Minibinder substitutions against a Bacillota HIT domain-containing protein

The target is a histidine triad (HIT) domain-containing protein from Bacillota, and the sequence used may be just one domain of it.

Target sequence: MENLLNCPYCNPQKDSKQRIVFENEYCQYLQHPNHQTILEGSGLIVPKIHRQTVFDLTQEEWNATYELMQQVKSYADENYSPDGYTLGWNVGDASNQSIPHAHFHILPRFADEPYAGKGIRAWFKSEENRRPGK

Starting minibinder, 73 residues: QDKMTEGEKLYVLEEYLKIMATVREELKNSPDRPAVELTMLYAFQQALLDPDAKEAVAELRAAADKFIRVYGN

Structure prediction before any mutation:
Amino acid sequence: MENLLNCPYCNPQKDSKQRIVFENEYCQYLQHPNHQTILEGSGLIVPKIHRQTVFDLTQEEWNATYELMQQVKSYADENYSPDGYTLGWNVGDASNQSIPHAHFHILPRFADEPYAGKGIRAWFKSEENRRPGK
Amino acid sequence: QDKMTEGEKLYVLEEYLKIMATVREELKNSPDRPAVELTMLYAFQQALLDPDAKEAVAELRAAADKFIRVYGN
């Protein structure tokens, strides 16, 4: 069997389920319907060319991410009326970056979530997550 | 038909190699050339899953032309 490497974010137009909601010169905003049931309005901003992490973006690609993020906020405000946003990048295995193409998570948050009030740090700062010898 | 014949896959490969020769020449001085080439490799791999070989080549060529414009000198 040919075991070809596959990247879902280099050519998202080839996945009929992956929505390309916006794009600009360097980046695309993607939504996948499988993620909309619990995380309504969630999506990703990705560079069009394959950069492994946010640290590998050029300045132009970073600026394009910022510009697209503003469009995404306006879109999400109008379509979902969220009460806030959680934004982030996962980099490396320890952060569970399973797809080695940089992707910026945009998670609209709602006041009626059972987990409302829990931000990025909530799940990592527990005593059970203490590194050995630290 | 839901997938390319072996002859159609060979056609797509040959056209991809011609496209990539152009990409490498046009971006020979660009620090972004390795990332563009990798992106095009993934596009080629996905193109082999498309049942329409001529459309697959047209899309590869359009992507290459865009990346040359964006990342070229």

The site is mostly loop. It includes target Cys7, Cys10 and Asn11, the pair Glu25 and Tyr26, and the stretch from Lys48 to Arg51, with Leu5, Lys14 and Glu61 on nearby helices. The binder faces it with helices 2 and 3 and the loop between them.

All structures and outcomes here are computed predictions about the interface, not measurements. Substitutions are always in the binder, and each mutant is built on and compared with the template, the best design so far.

1. Asp32Met and Val70Ile. Asp32, on helix 2, forms a salt bridge with target Arg51, while Val70, on helix 3, rests against target Glu25 and Tyr26. The mutant gives a large loss in predicted affinity, with no reliable placement on the target. Methionine cannot pair with arginine's charge, which may matter more than the methyl group added at 70. The starting design remains the template.

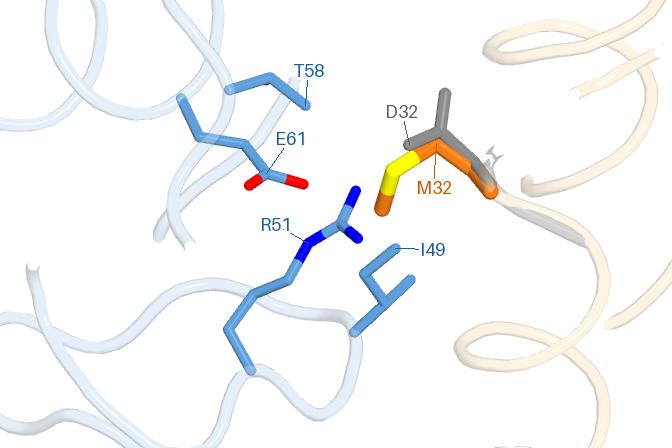
Asp32Met, overlaid on the template's pose, near target Ile49, Arg51 and Glu61, with the old side chain gray, the new one orange and target residues blue. Dashes in these pictures mark polar contacts in a single prediction; a bond that most other predictions lack is treated as absent in the text.

2. Thr39Ser and Asp50Glu. Thr39, on helix 2, touches target Cys10 and Ile49 and hydrogen bonds to the backbone of target His50. Asp50, in the loop, pairs with target Lys14. Together the substitutions greatly weaken predicted binding, and the complex becomes uncertain. Both look conservative, but serine lacks threonine's methyl for packing, and glutamate holds its charge farther out. Either could be responsible, and neither is kept.

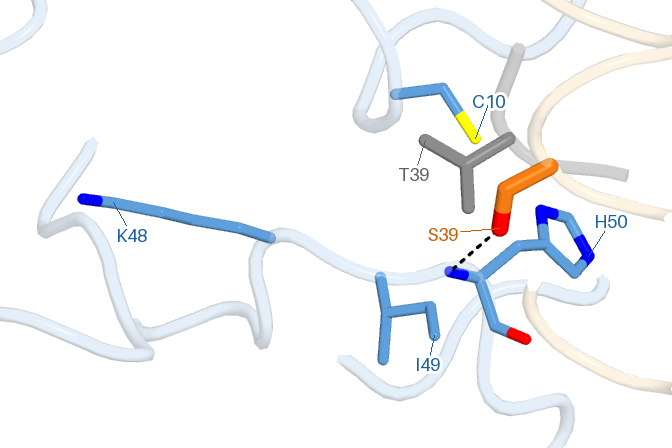
Thr39Ser beside target Cys10, Ile49 and His50.

3. Ala43Ile and Val70Ile. Ala43, on helix 2, only grazes target Asn11, and Val70 lies against target Glu25 and Tyr26. Set against the template, this mutant is predicted to outperform it. Ile43 now presses on Asn11, and Ile70 keeps valine's partners. Binder Phe67 gains contact with target Lys48, binder Lys66 no longer sits near that like charge, and binder Gln45 leaves target Leu4. Fuller packing and less repulsion plausibly help, and both substitutions enter the template. Since Ile70 is tolerated here, Asp32Met is the likelier liability in mutant 1.

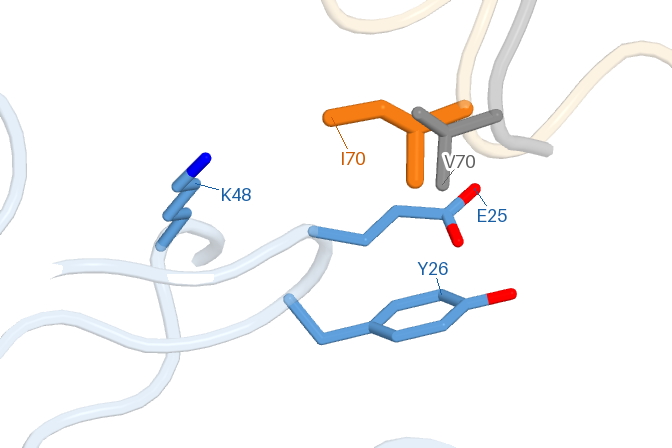
Val70Ile beside target Glu25, Tyr26 and Lys48.

4. Leu38Phe and Tyr71Arg. Leu38, on helix 2, contacts target His50. Tyr71, at the end of helix 3, lies against target Tyr26 and Ile49 and hydrogen bonds to target Glu61. With these in place, the modelled binder appears to underperform the template badly, finding no dependable pose. Arginine could in principle pair with Glu61, but it gives up the aromatic ring and brings positive charge near target Arg51. Phenylalanine may also crowd His50. The template stands.

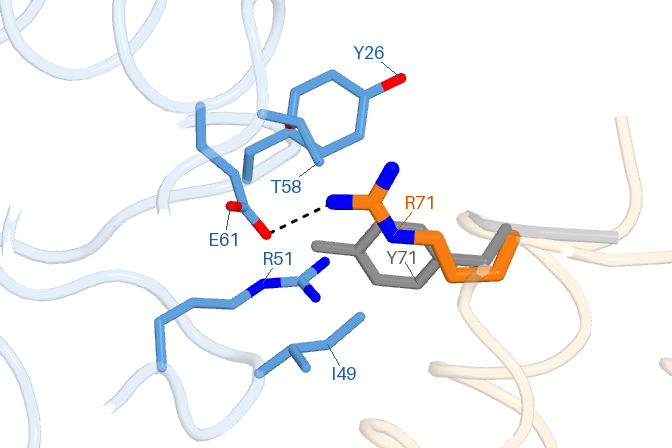
Tyr71Arg among target Tyr26, Ile49, Arg51 and Glu61.

5. Asp50Asn and Ile70Val. Asp50 forms a salt bridge with target Lys14, and Ile70 covers target Glu25 and Tyr26. Relative to the template, the predicted interaction is weaker. Asn50 only brushes Lys14, Val70 keeps the same partners, and binder Gln46 gains a hydrogen bond to target Asn11. That bond apparently does not make up for a lost charge pair and a smaller side chain at 70, so the mutant is dropped.

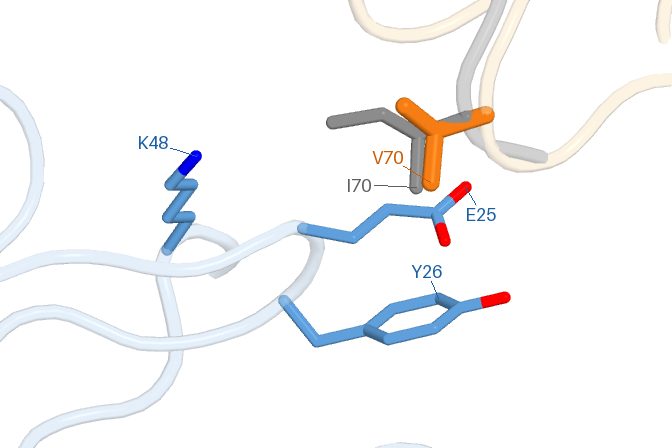
Ile70Val beside target Glu25, Tyr26 and Lys48.

6. Leu38Gln, Glu59Lys and Phe67Asn. Leu38 touches target His50. On helix 3, Glu59 pairs with target Lys14, and Phe67 leans on target Lys48 and Ile49. What the set produces is much weaker predicted binding, without a credible docked structure. Two hydrophobic side chains become polar, and an attraction to Lys14 becomes a likely repulsion. Any of these could explain the result, and none is retained.

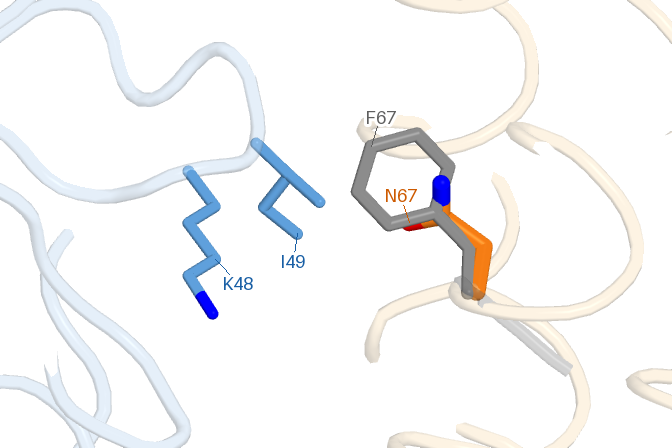
Phe67Asn, overlaid on the template's pose, near target Lys48 and Ile49.

7. Asp32Glu, Ile43Leu and Asp50Ile. The two aspartates pair with target Arg51 and Lys14 respectively, and Ile43 contacts target Asn11. This mutant shows a steep fall in predicted affinity, and its position on the target is unresolved. Isoleucine at 50 cannot form a salt bridge, while the other substitutions keep their chemistry but alter reach or branching. The lost charge is a reasonable suspect, though it is not isolated. The template is unchanged.

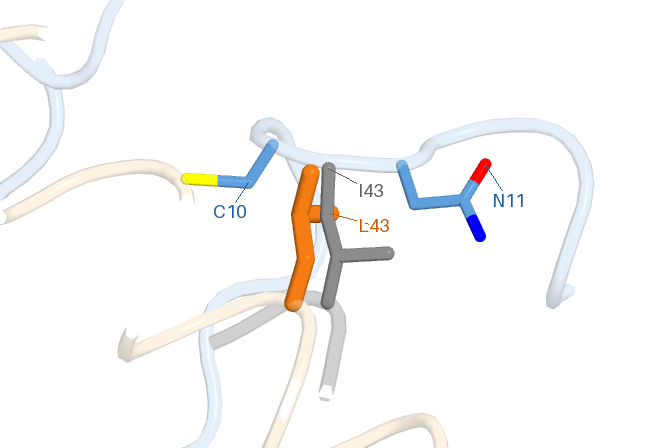
Ile43Leu beside target Cys10 and Asn11.

8. Ala35Ser, Tyr42Lys and Phe67Tyr. Ala35, on helix 2, touches target Ile49, and Phe67 touches target Lys48 and Ile49. Tyr42, also on helix 2, spreads across target Leu4, Leu5, Cys7, Cys10 and His50 and hydrogen bonds to the Leu4 backbone. The substitutions sharply weaken predicted binding. Ser35 and Tyr67 keep the old contacts, and Ser35 adds a hydrogen bond to target Arg51, but Lys42 reaches only the cysteines. A thin, charged chain probably cannot fill the space of the ring. The set is discarded.

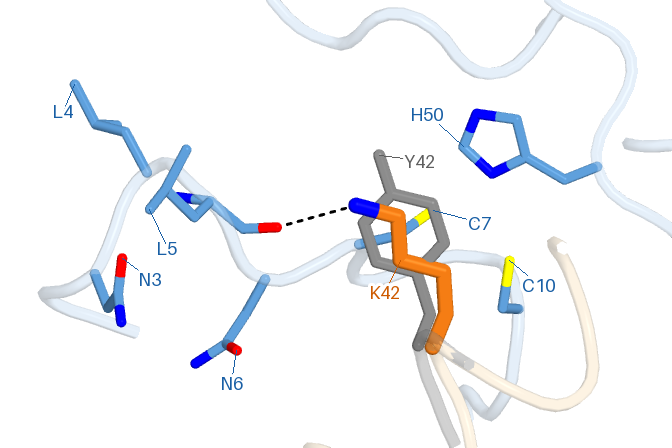
Tyr42Lys among target Leu4, Leu5, Cys7, Cys10 and His50.

9. Ala35Gln, Gln46Tyr and Ile70Val. Ala35 meets target Ile49, Gln46 on helix 2 hydrogen bonds to the backbone of target Cys7, and Ile70 meets target Glu25 and Tyr26. In predicted binding, the mutant ranks below the template. Gln35 trades Ile49 for contact with target Arg51 and a hydrogen bond to the target His50 backbone. Tyr46 loses its backbone bond and lies against target Asn6, Asn11 and Lys14. Val70 keeps its partners, but as in mutant 5 it accompanies a setback, and binder Lys66 is again near target Lys48. That repulsion and the lost Ile49 contact may outweigh the additions. Nothing carries forward.

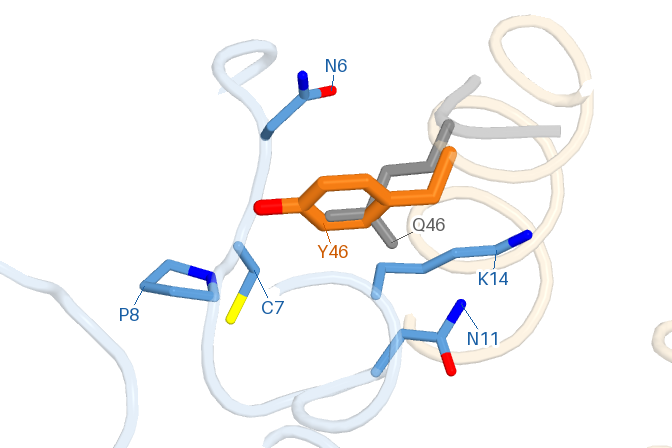
Gln46Tyr among target Asn6, Cys7, Asn11 and Lys14.

10. Asp32Gln, Val36Thr and Glu59Met. Asp32 and Glu59 form salt bridges with target Arg51 and Lys14 respectively, and Val36, on helix 2, sits against target Ile49. With these in place, the binder is predicted to fall far short of the template, and no convincing complex emerges. Neutralizing both acids while putting a hydroxyl beside Ile49 probably costs both charge pairing and hydrophobic contact. The template stays.

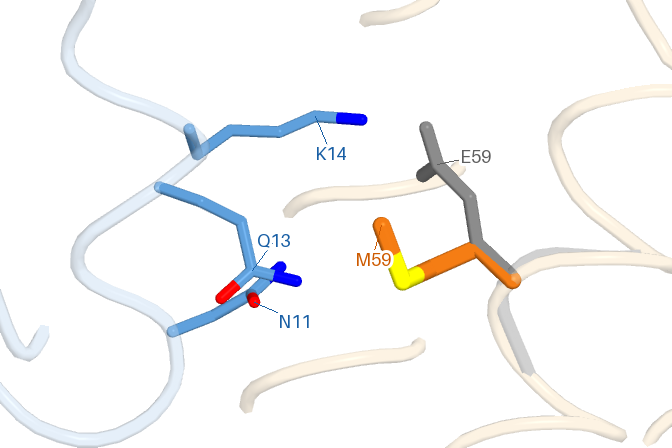
Glu59Met, overlaid on the template's pose, near target Asn11, Gln13 and Lys14.

11. Lys3Thr, Gln46Thr and Lys66His. Gln46 hydrogen bonds to the backbone of target Cys7. Neither Lys3, in the N-terminal loop, nor Lys66, on helix 3, has a lasting target contact. Relative to the template, the predicted interaction is stronger. Thr46 hydrogen bonds to target Asn11 and touches target Lys14. His66 rests on target Glu25 and hydrogen bonds to its backbone, while binder Arg69 gains a salt bridge with the same glutamate. Thr3 makes no steady contact. The new polar contacts likely explain the gain, though their shares cannot be separated. This mutant becomes the template.

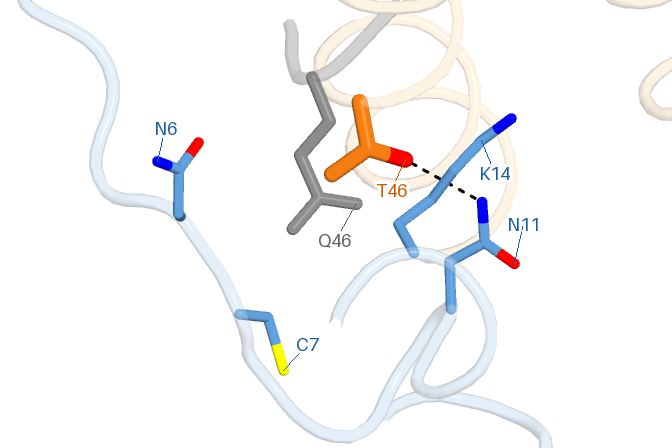
Gln46Thr among target Asn6, Cys7, Asn11 and Lys14.

12. Arg69Lys and Ile70Leu. Arg69, on helix 3, pairs with target Glu25, and Ile70 contacts target Glu25 and Tyr26. What the pair produces is essentially unaltered predicted binding. Lys69 only skims Glu25, Leu70 keeps isoleucine's partners, and binder Phe67 loses touch with target Ile49. The contacts do not explain why these losses cost so little, but the Arg69 salt bridge seems dispensable here. The template is retained.

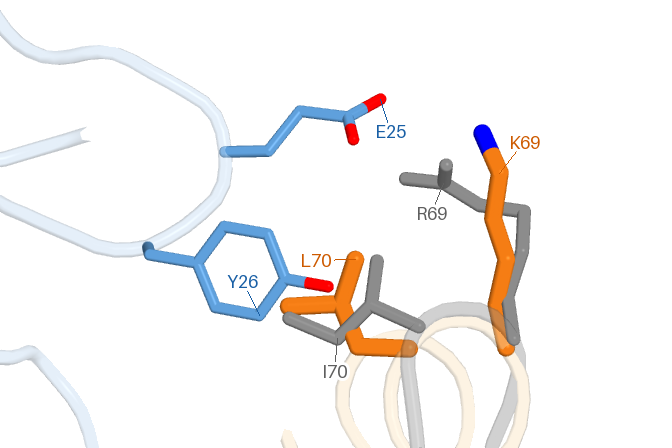
Ile70Leu and Arg69Lys beside target Glu25 and Tyr26.

13. Glu59Leu and Tyr71Asp. Glu59 pairs with target Lys14, while Tyr71 touches target Tyr26 and Ile49 and hydrogen bonds to target Glu61. The mutant suffers a large loss in predicted affinity and cannot be placed with confidence. Leucine removes a salt bridge, and aspartate replaces a ring with a short acid that may repel Glu61. Both plausibly contribute, and neither is adopted.

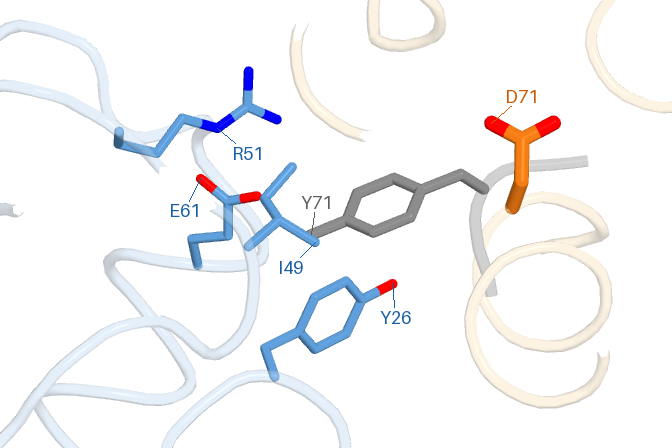
Tyr71Asp, overlaid on the template's pose, near target Tyr26, Ile49, Arg51 and Glu61.

14. Gln45Leu and Ile70Ala. In this template Gln45, on helix 2, contacts target Leu4, and Ile70 lies on target Glu25 and Tyr26. The substitutions severely weaken predicted binding, leaving the pose in doubt. The Leu4 contact was lost in mutant 3 without evident harm, so the shrinkage at 70 is the more natural suspect, although leucine at 45 is not tested alone. The template holds.

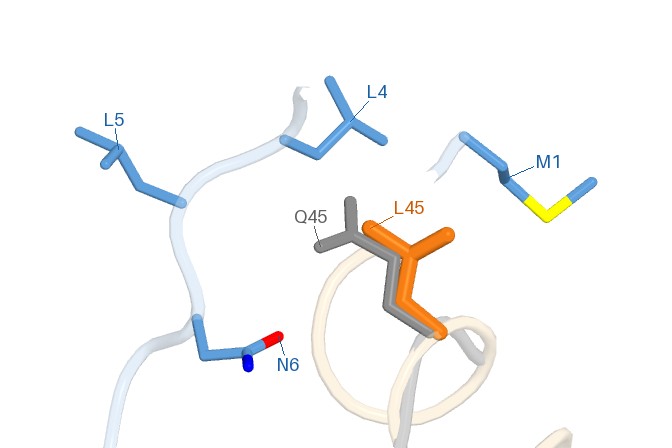
Gln45Leu, overlaid on the template's pose, near target Leu4, Leu5 and Asn6.

15. Val36Gln and Thr39Tyr. Both original residues touch target Ile49, and Thr39 also contacts target Cys10 and hydrogen bonds to the target His50 backbone. Against the template, this mutant is predicted to do far worse, with no trustworthy binding mode. Glutamine is polar for a place beside isoleucine, and tyrosine is probably too large to reproduce threonine's close backbone bond. Both are set aside.

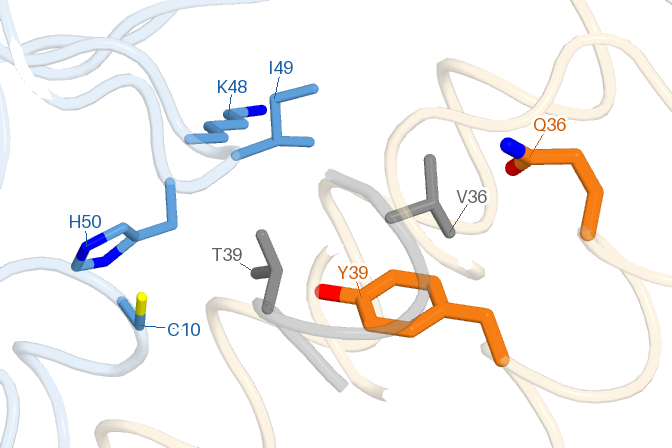
Thr39Tyr and Val36Gln, overlaid on the template's pose, near target Cys10, Ile49 and His50.

16. Ile70Asn and Tyr71Leu. Ile70 contacts target Glu25 and Tyr26, and Tyr71 contacts target Tyr26 and Ile49 while bonding to target Glu61. With both in place, the modelled binder appears to trail the template by a wide margin and settles into no clear pose. Asparagine offers little nonpolar surface, and leucine has neither ring nor hydroxyl, so the grip around Tyr26 probably loosens. The mutant is not kept.

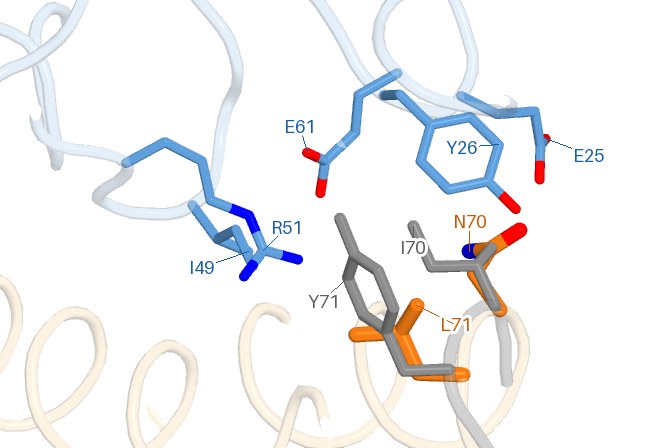
Tyr71Leu and Ile70Asn, overlaid on the template's pose, near target Glu25, Tyr26, Ile49 and Glu61.

17. Glu26Lys and Ile43Arg. Binder Glu26, on helix 1, has no persistent target contact, and Ile43 rests on target Asn11. Relative to the template, the predicted interaction is stronger. Arg43 keeps the Asn11 contact and adds a hydrogen bond to the backbone of target Cys10, while Lys26 stays out of the interface. Arginine's long chain and hydrogen-donating tip seem suited to this polar loop, though an indirect effect of the charge reversal at 26 cannot be excluded. Both substitutions join the template.

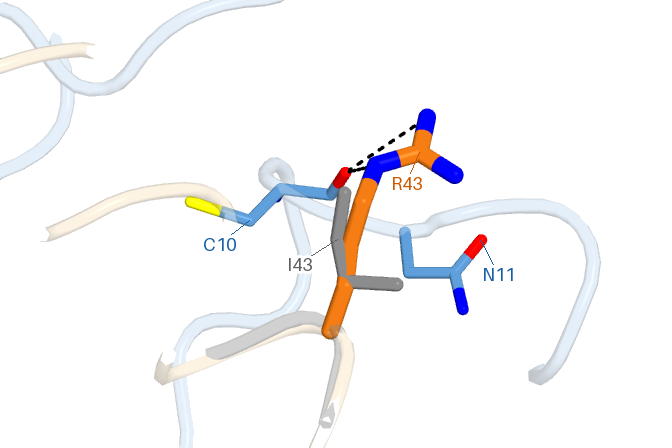
Ile43Arg beside target Cys10 and Asn11.

18. Ala35Val, Ile70Trp and Tyr71Glu. Ala35 touches target Ile49. Ile70 contacts target Glu25 and Tyr26, and its backbone hydrogen bonds to the latter. Tyr71 meets target Tyr26 and Ile49 and bonds to target Glu61. What the set produces is far weaker predicted binding, with no secure placement. Valine and tryptophan may overfill their spaces, and glutamate loses the ring while bringing like charge toward Glu61. The template remains.

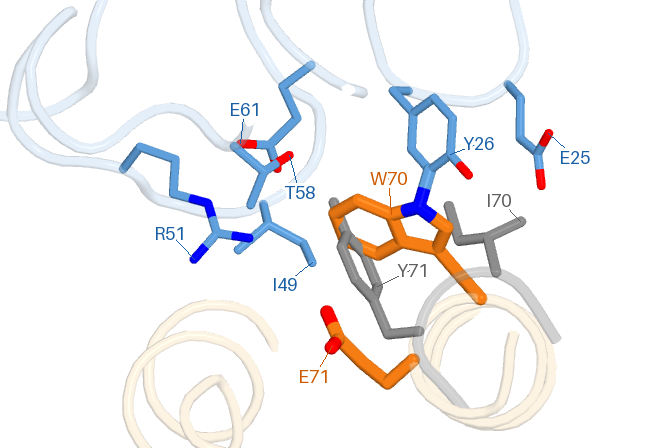
Ile70Trp and Tyr71Glu among target Glu25, Tyr26, Ile49, Arg51 and Glu61.

The best design overall is mutant 17, which carries Lys3Thr, Glu26Lys, Ala43Arg, Gln46Thr, Lys66His and Val70Ile. It is predicted to bind far better than the starting design, and its interface is modelled with confidence.

Final sequence: QDTMTEGEKLYVLEEYLKIMATVREKLKNSPDRPAVELTMLYRFQTALLDPDAKEAVAELRAAADHFIRIYGN

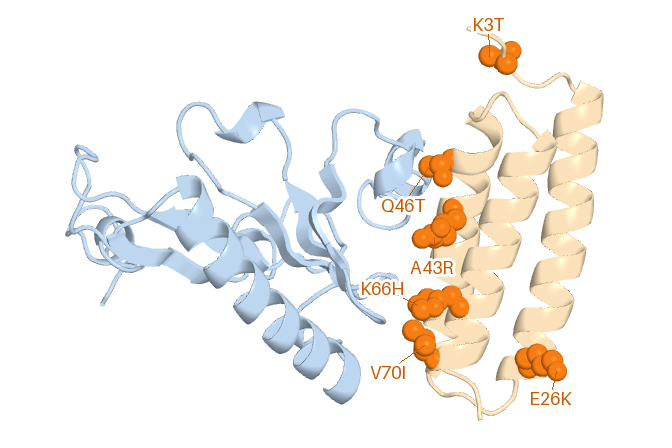
The whole final complex, with the target pale blue, the binder pale orange and side chains that differ from the start as orange spheres.

Because every mutant combines substitutions, preferences at single positions are inferences. The predictions favor a close-fitting, largely nonpolar core around target Ile49 and His50, made of binder Ala35, Val36, Leu38, Thr39 and Phe67, with Thr39 also bonding to the target backbone. They favor tyrosine at binder 42, over the target cysteines, and at binder 71, where the ring meets target Tyr26 and Ile49 and the hydroxyl can reach target Glu61. Binder 70 does best with a medium aliphatic side chain, isoleucine or leucine.

Around this core, the predictions favor acids facing the target's basic residues: binder Asp32 for Arg51, and binder Asp50 and Glu59 for Lys14. The gains come with fuller contact at the edges, where binder Arg43 and Thr46 hydrogen bond to target Cys10 and Asn11, and binder His66 to the backbone of target Glu25. They argue against removing those acids, replacing either tyrosine with a nonaromatic residue, resizing Thr39, making the core more polar, or putting a tiny, polar or very bulky side chain at 70.